The target was a Tai4 family immunity protein of the type VI secretion system, from Vibrionaceae: MEIRRLVGSIGITLCSLSATASPLSTQSDEQLFKNFALASCIATYYKGSDVAKDAITAMQGYREFSELPLESFFEVSYLLEKDDMASYKSKNGSIIELAYCVDFSNSDGVKKLYAKAKSEL

The starting binder was a nanobody, numbered here sequentially along its chain: QVQLQESGGGLVQAGGSLRLSCAASGGTFTGYTMGWFRQAPGKEREFVAASAGRVGFPYYADSVRGRFTISRDNAKNTVYLEMNSLKPEDTAVYYCAAKTLRGGKVTSSESYPFWGQGTQVTVSS

The site was largely helical. Target F74 lay against binder T33 in CDR1, A50, A52, F57 and Y59 in CDR2, and V106 in CDR3. CDR2 also reached target A43, T44, I56 and E81, while CDR3 met target E71 and Y78. All structures and binding outcomes described here were computed, not measured.

Compared with the starting design, the mutant carrying G53E showed a large loss of predicted affinity. Binder G53 had only grazed target E81, and the mutant could not be placed reliably on the target. Glutamate may have crowded the loop or brought a negative charge too near E81.

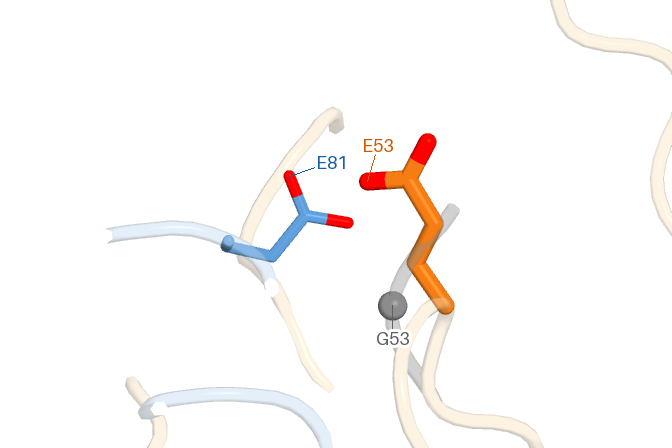
G53E laid onto the earlier pose near target E81, with the old residue gray, the new one orange and target residues blue. In every panel, a dashed line is a polar contact in that particular model; the discussion ignores those that don't recur across predictions.

Modelling F57M suggested far poorer binding. The binder's phenylalanine had rested against target F36, M59, Q60, R63 and F74, whereas methionine gave no dependable complex. A flexible chain was probably a poor substitute for a broad, rigid ring.

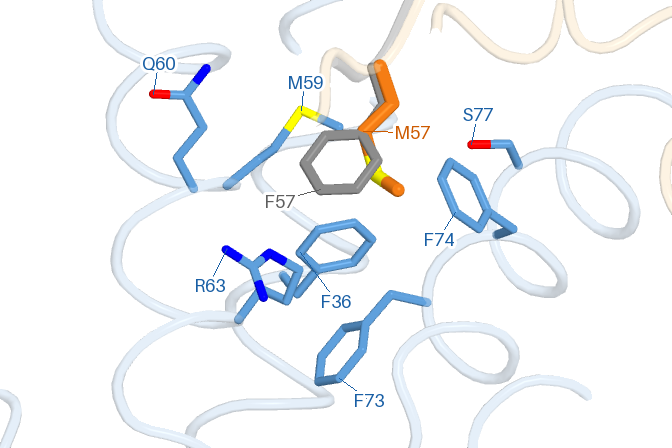
F57M among target F36, M59, Q60, R63, F73, F74 and S77.

The G104L mutant was predicted to perform far worse than the current lead, still the starting design. Binder G104 had brushed target E71, and leucine left the binding mode unresolved. CDR3 may have needed glycine's small size or its backbone freedom.

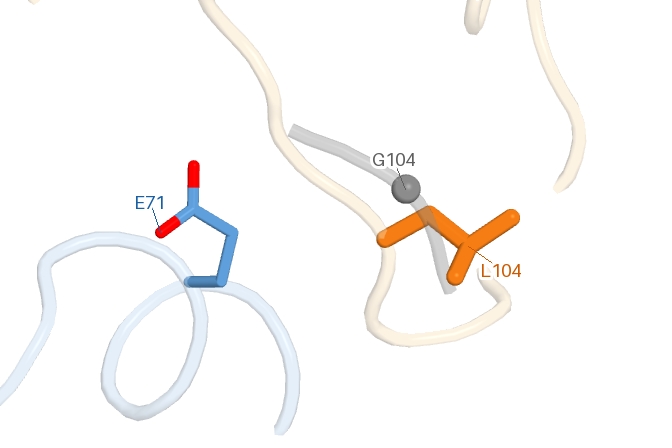
G104L laid onto the earlier pose beside target E71.

For V55Y, the expected binding was much weaker than that of the current lead. Binder V55 had nestled against target A43 and I56. No convincing complex emerged with tyrosine, whose ring was probably too large for the space.

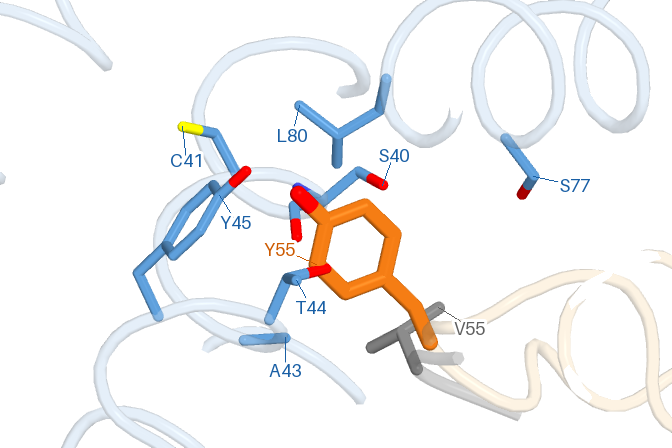
V55Y laid onto the earlier pose near target S40, A43, T44, Y45 and S77.

Calculation for T33I gave tighter binding, and this mutant became the current lead. Threonine had touched only target F74. Isoleucine kept that contact, reached target Y78 and added a backbone hydrogen bond to it, although binder K105 left target E71. A wholly nonpolar side chain plausibly suited these aromatic neighbours better than a hydroxyl-bearing one.

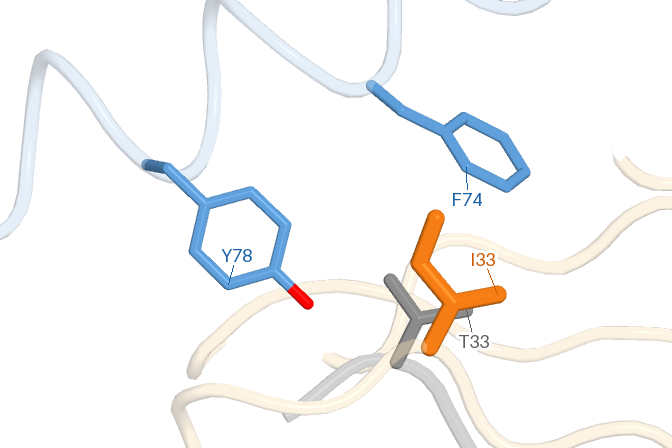
T33I beside target F74 and Y78.

T100P was marked as probably neutral for predicted affinity and was not kept. Neither residue made a lasting contact with the target. Elsewhere, binder R54 and R102 gained salt bridges to target E81 and E75, while binder A50 and L101 drew away from target F74. These shifts may have offset each other.

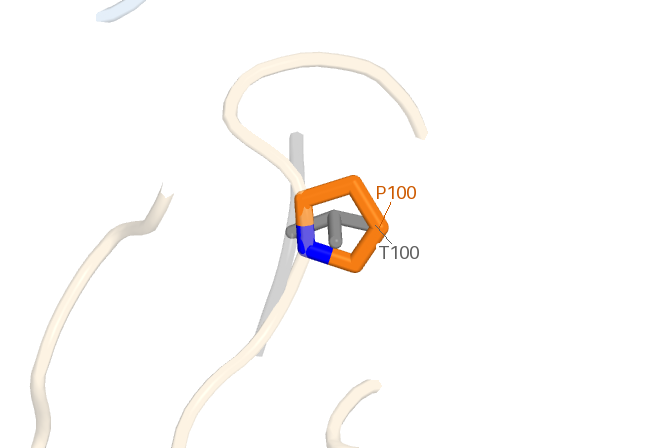
T100P, with no target residue close enough to be drawn.

Relative to the current lead, the V106L mutant lost predicted affinity. Both residues lay against target L70, E71 and F74 and formed a backbone hydrogen bond to E71, so their own contacts did not explain the difference. Binder A50 did lose touch with F74, but that had also happened harmlessly with T100P.

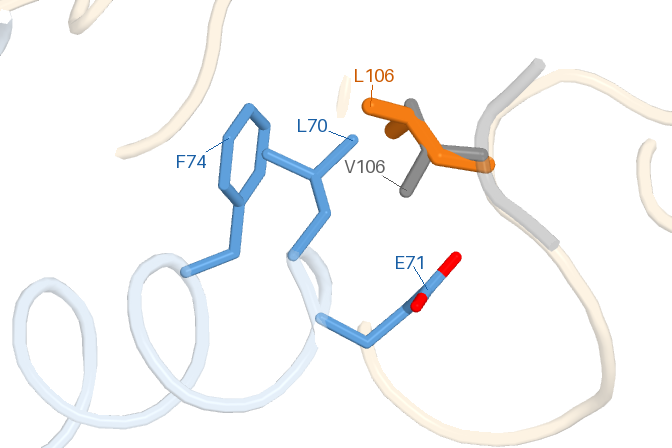
V106L against target L70, E71 and F74.

Modelling A52G pointed to far better binding, and the mutation joined T33I in the current lead. Alanine had pressed on target F74, whereas glycine only skimmed F74 and S77. Binder A50 also left F74, and binder P58 gained contact with target Q60. Removing the methyl group may have let CDR2 settle more comfortably, although the contacts alone did not account for so large a gain.

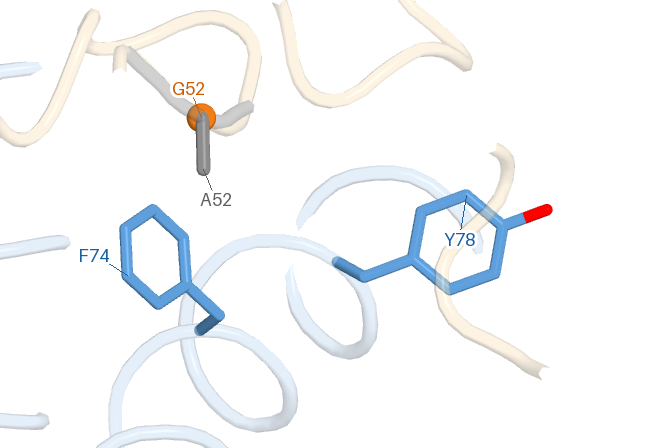
A52G near target F74 and Y78.

The V55S mutant was predicted to outperform the current lead and replaced it. Valine had touched target A43, I56 and M59, while serine sat against S40 and M59 and formed a backbone hydrogen bond to T44. Binder I33 regained contacts with target Y78 that had lapsed, R54 reached target Y45, and F57 released target Q60. A small polar residue seemed well matched to a recess containing serine and threonine.

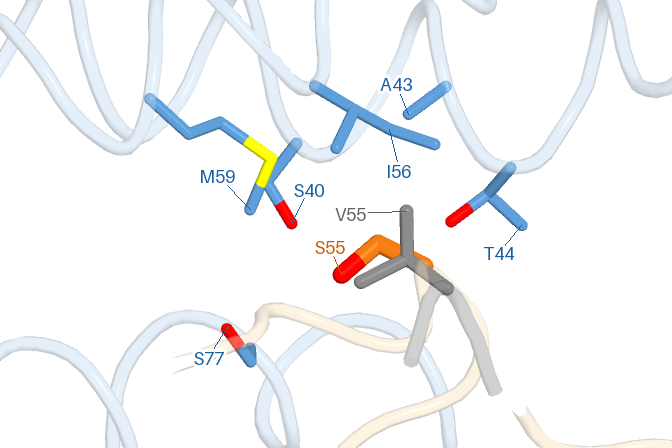
V55S among target S40, A43, T44, I56, M59 and S77.

With S55Q, expected binding was on par with that of the current lead, and serine stayed. Glutamine gave up the bond to target T44 but hydrogen-bonded to S40 and the backbone of S77, and lay against A43, I56, M59 and S77. Binder R54 lost its contacts with target T44, Y45 and E81. The recess apparently accepted a longer side chain that was flexible and polar.

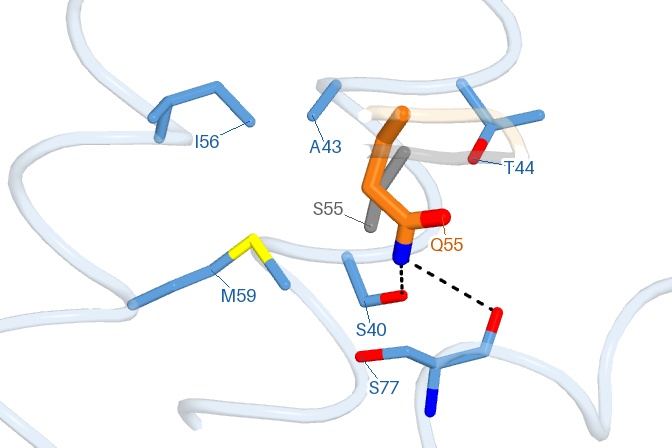
S55Q among target S40, A43, T44, I56, M59 and S77.

The calculation for I33W returned much weaker binding. Isoleucine had fitted against target F74 and Y78, but tryptophan yielded no trustworthy arrangement of the two proteins. Its double ring probably exceeded the room available.

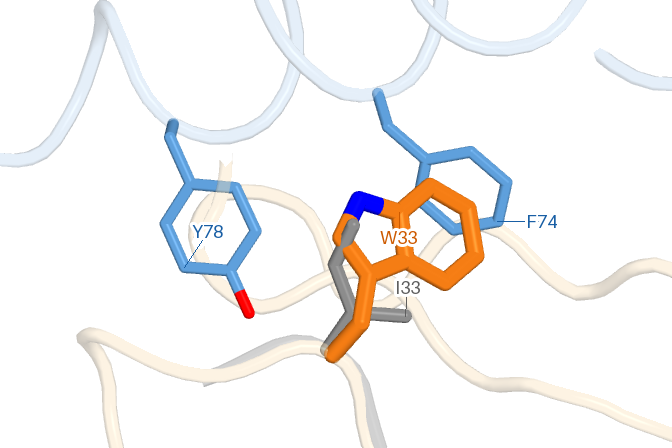
I33W laid onto the earlier pose beside target F74 and Y78.

I33V registered as making little difference to predicted affinity, and isoleucine was retained. Valine kept target F74 but lost both the packing and the backbone hydrogen bond with Y78, while binder F57 regained target Q60. The earlier benefit over threonine therefore seemed to come more from nonpolar character than from reaching Y78.

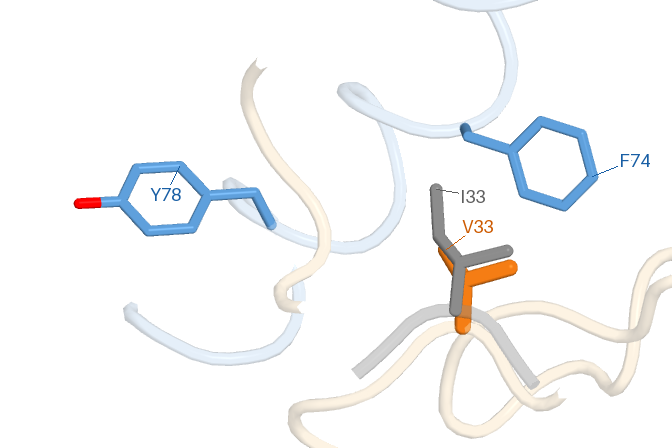
I33V beside target F74 and Y78.

Set against the current lead, the S55I mutant showed lower predicted affinity. Isoleucine touched target A43, T44 and M59 but lacked serine's backbone bond to T44. Binder P58 gained a backbone bond to target Q60, and R54 lost the same contacts it had lost without penalty in S55Q. The likelier fault was thus a branched, nonpolar side chain where both serine and glutamine had formed hydrogen bonds.

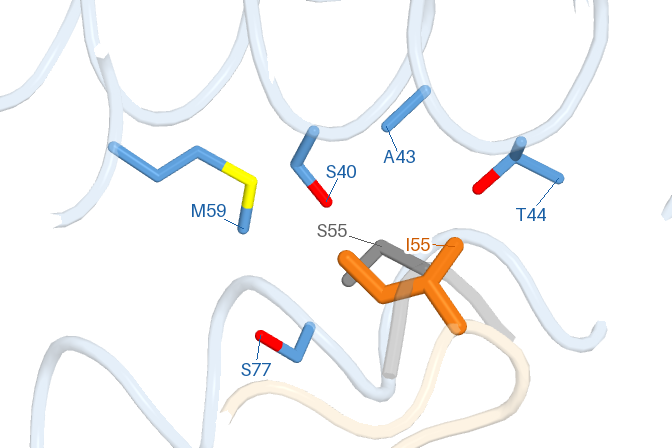
S55I among target S40, A43, T44, M59 and S77.

Modelling P58T indicated poorer binding. Proline had lain against target I56 and Q60, whereas threonine formed backbone and side-chain hydrogen bonds to Q60, and binder G52 and S55 gained bonds to target S77. The added bonds apparently did not repay the loss of proline's packing or its restraint on the loop.

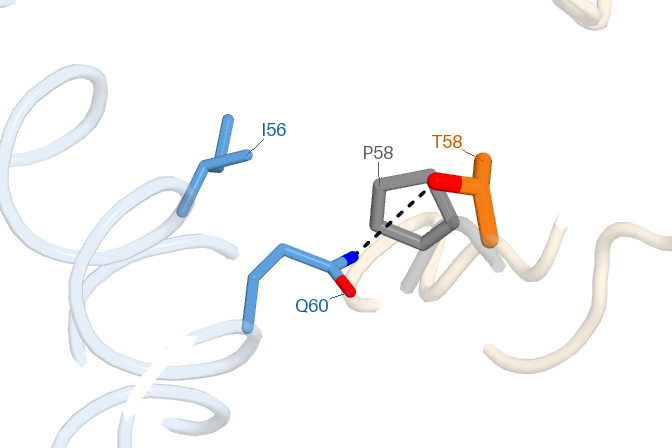
P58T beside target I56 and Q60.

The F57L mutant was predicted to fare far worse than the current lead. Leucine preserved contacts with target F36, M59, F73 and F74 but no longer reached R63 or L70, and a new hydrogen bond from binder S55 to target S77 did not compensate. As with methionine, hydrophobicity without the ring appeared insufficient.

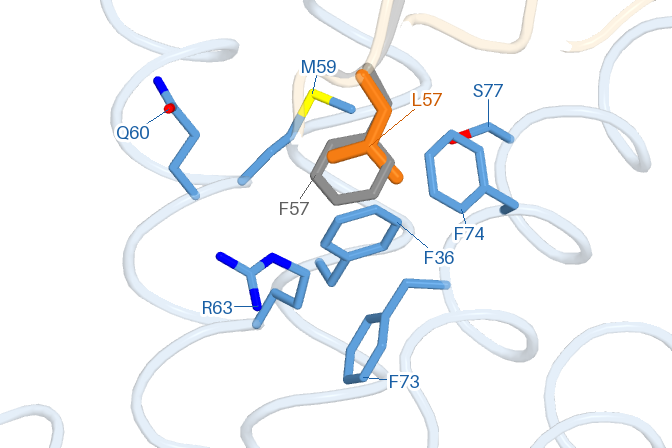
F57L among target F36, M59, Q60, R63, F73, F74 and S77.

For P58I, the expected binding was much weaker than that of the current lead. Proline's contacts with target I56 and Q60 gave way to a complex too uncertain to interpret. Since both polar and nonpolar branched replacements had fallen short, proline's compact, constrained shape was probably what mattered.

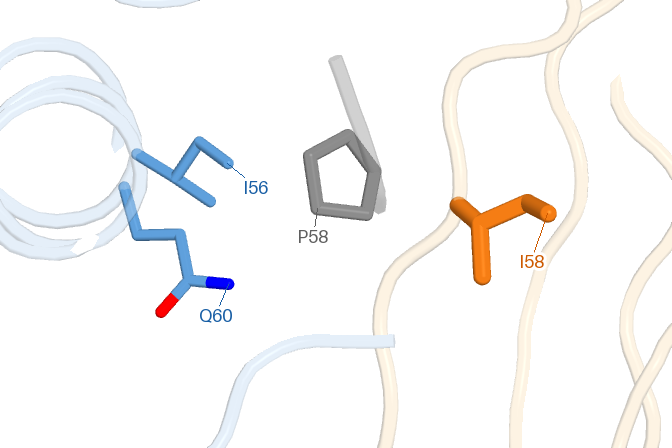
P58I laid onto the earlier pose beside target I56 and Q60.

The best design carried T33I, A52G and V55S, had a confidently modelled interface, and was predicted to bind far better than the starting nanobody: QVQLQESGGGLVQAGGSLRLSCAASGGTFTGYIMGWFRQAPGKEREFVAASGGRSGFPYYADSVRGRFTISRDNAKNTVYLEMNSLKPEDTAVYYCAAKTLRGGKVTSSESYPFWGQGTQVTVSS

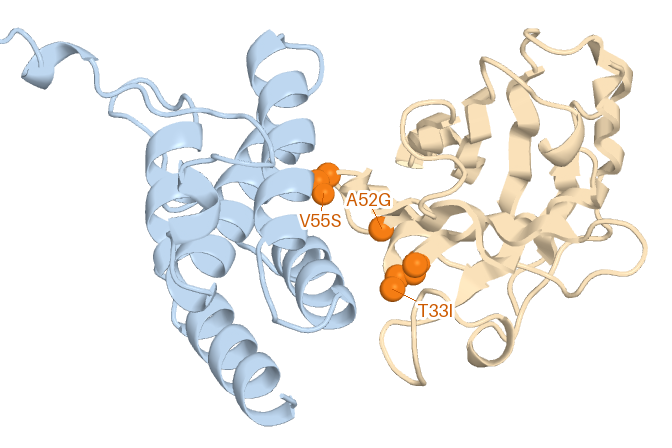
The final complex, with the target pale blue, the binder pale orange and the side chains that differ from the start as orange spheres.

Overall, the predictions favored a close-fitting nonpolar surface around target F74, supplied by binder I33, F57, Y59, L101 and V106. Position 57 called for phenylalanine, which spanned target F36, M59, R63, L70, F73 and F74. Position 33 suited isoleucine or valine, and position 106 suited valine over leucine. At position 55, a hydrogen-bonding serine or glutamine was preferred near target S40 and T44. Beside it, binder R54 met target Y45 and formed a salt bridge with D83 in the final model, though it was never itself mutated.

The models also favored glycine at binder positions 52, 53 and 104 and proline at 58, probably for the fit and shape they gave the loops. The changes to avoid were large rings at 33 or 55, nonpolar branching at 55, loss of the ring at 57 or 58, an acidic residue at 53 and added bulk at 104. Extra hydrogen bonds or salt bridges did not by themselves ensure better predicted binding.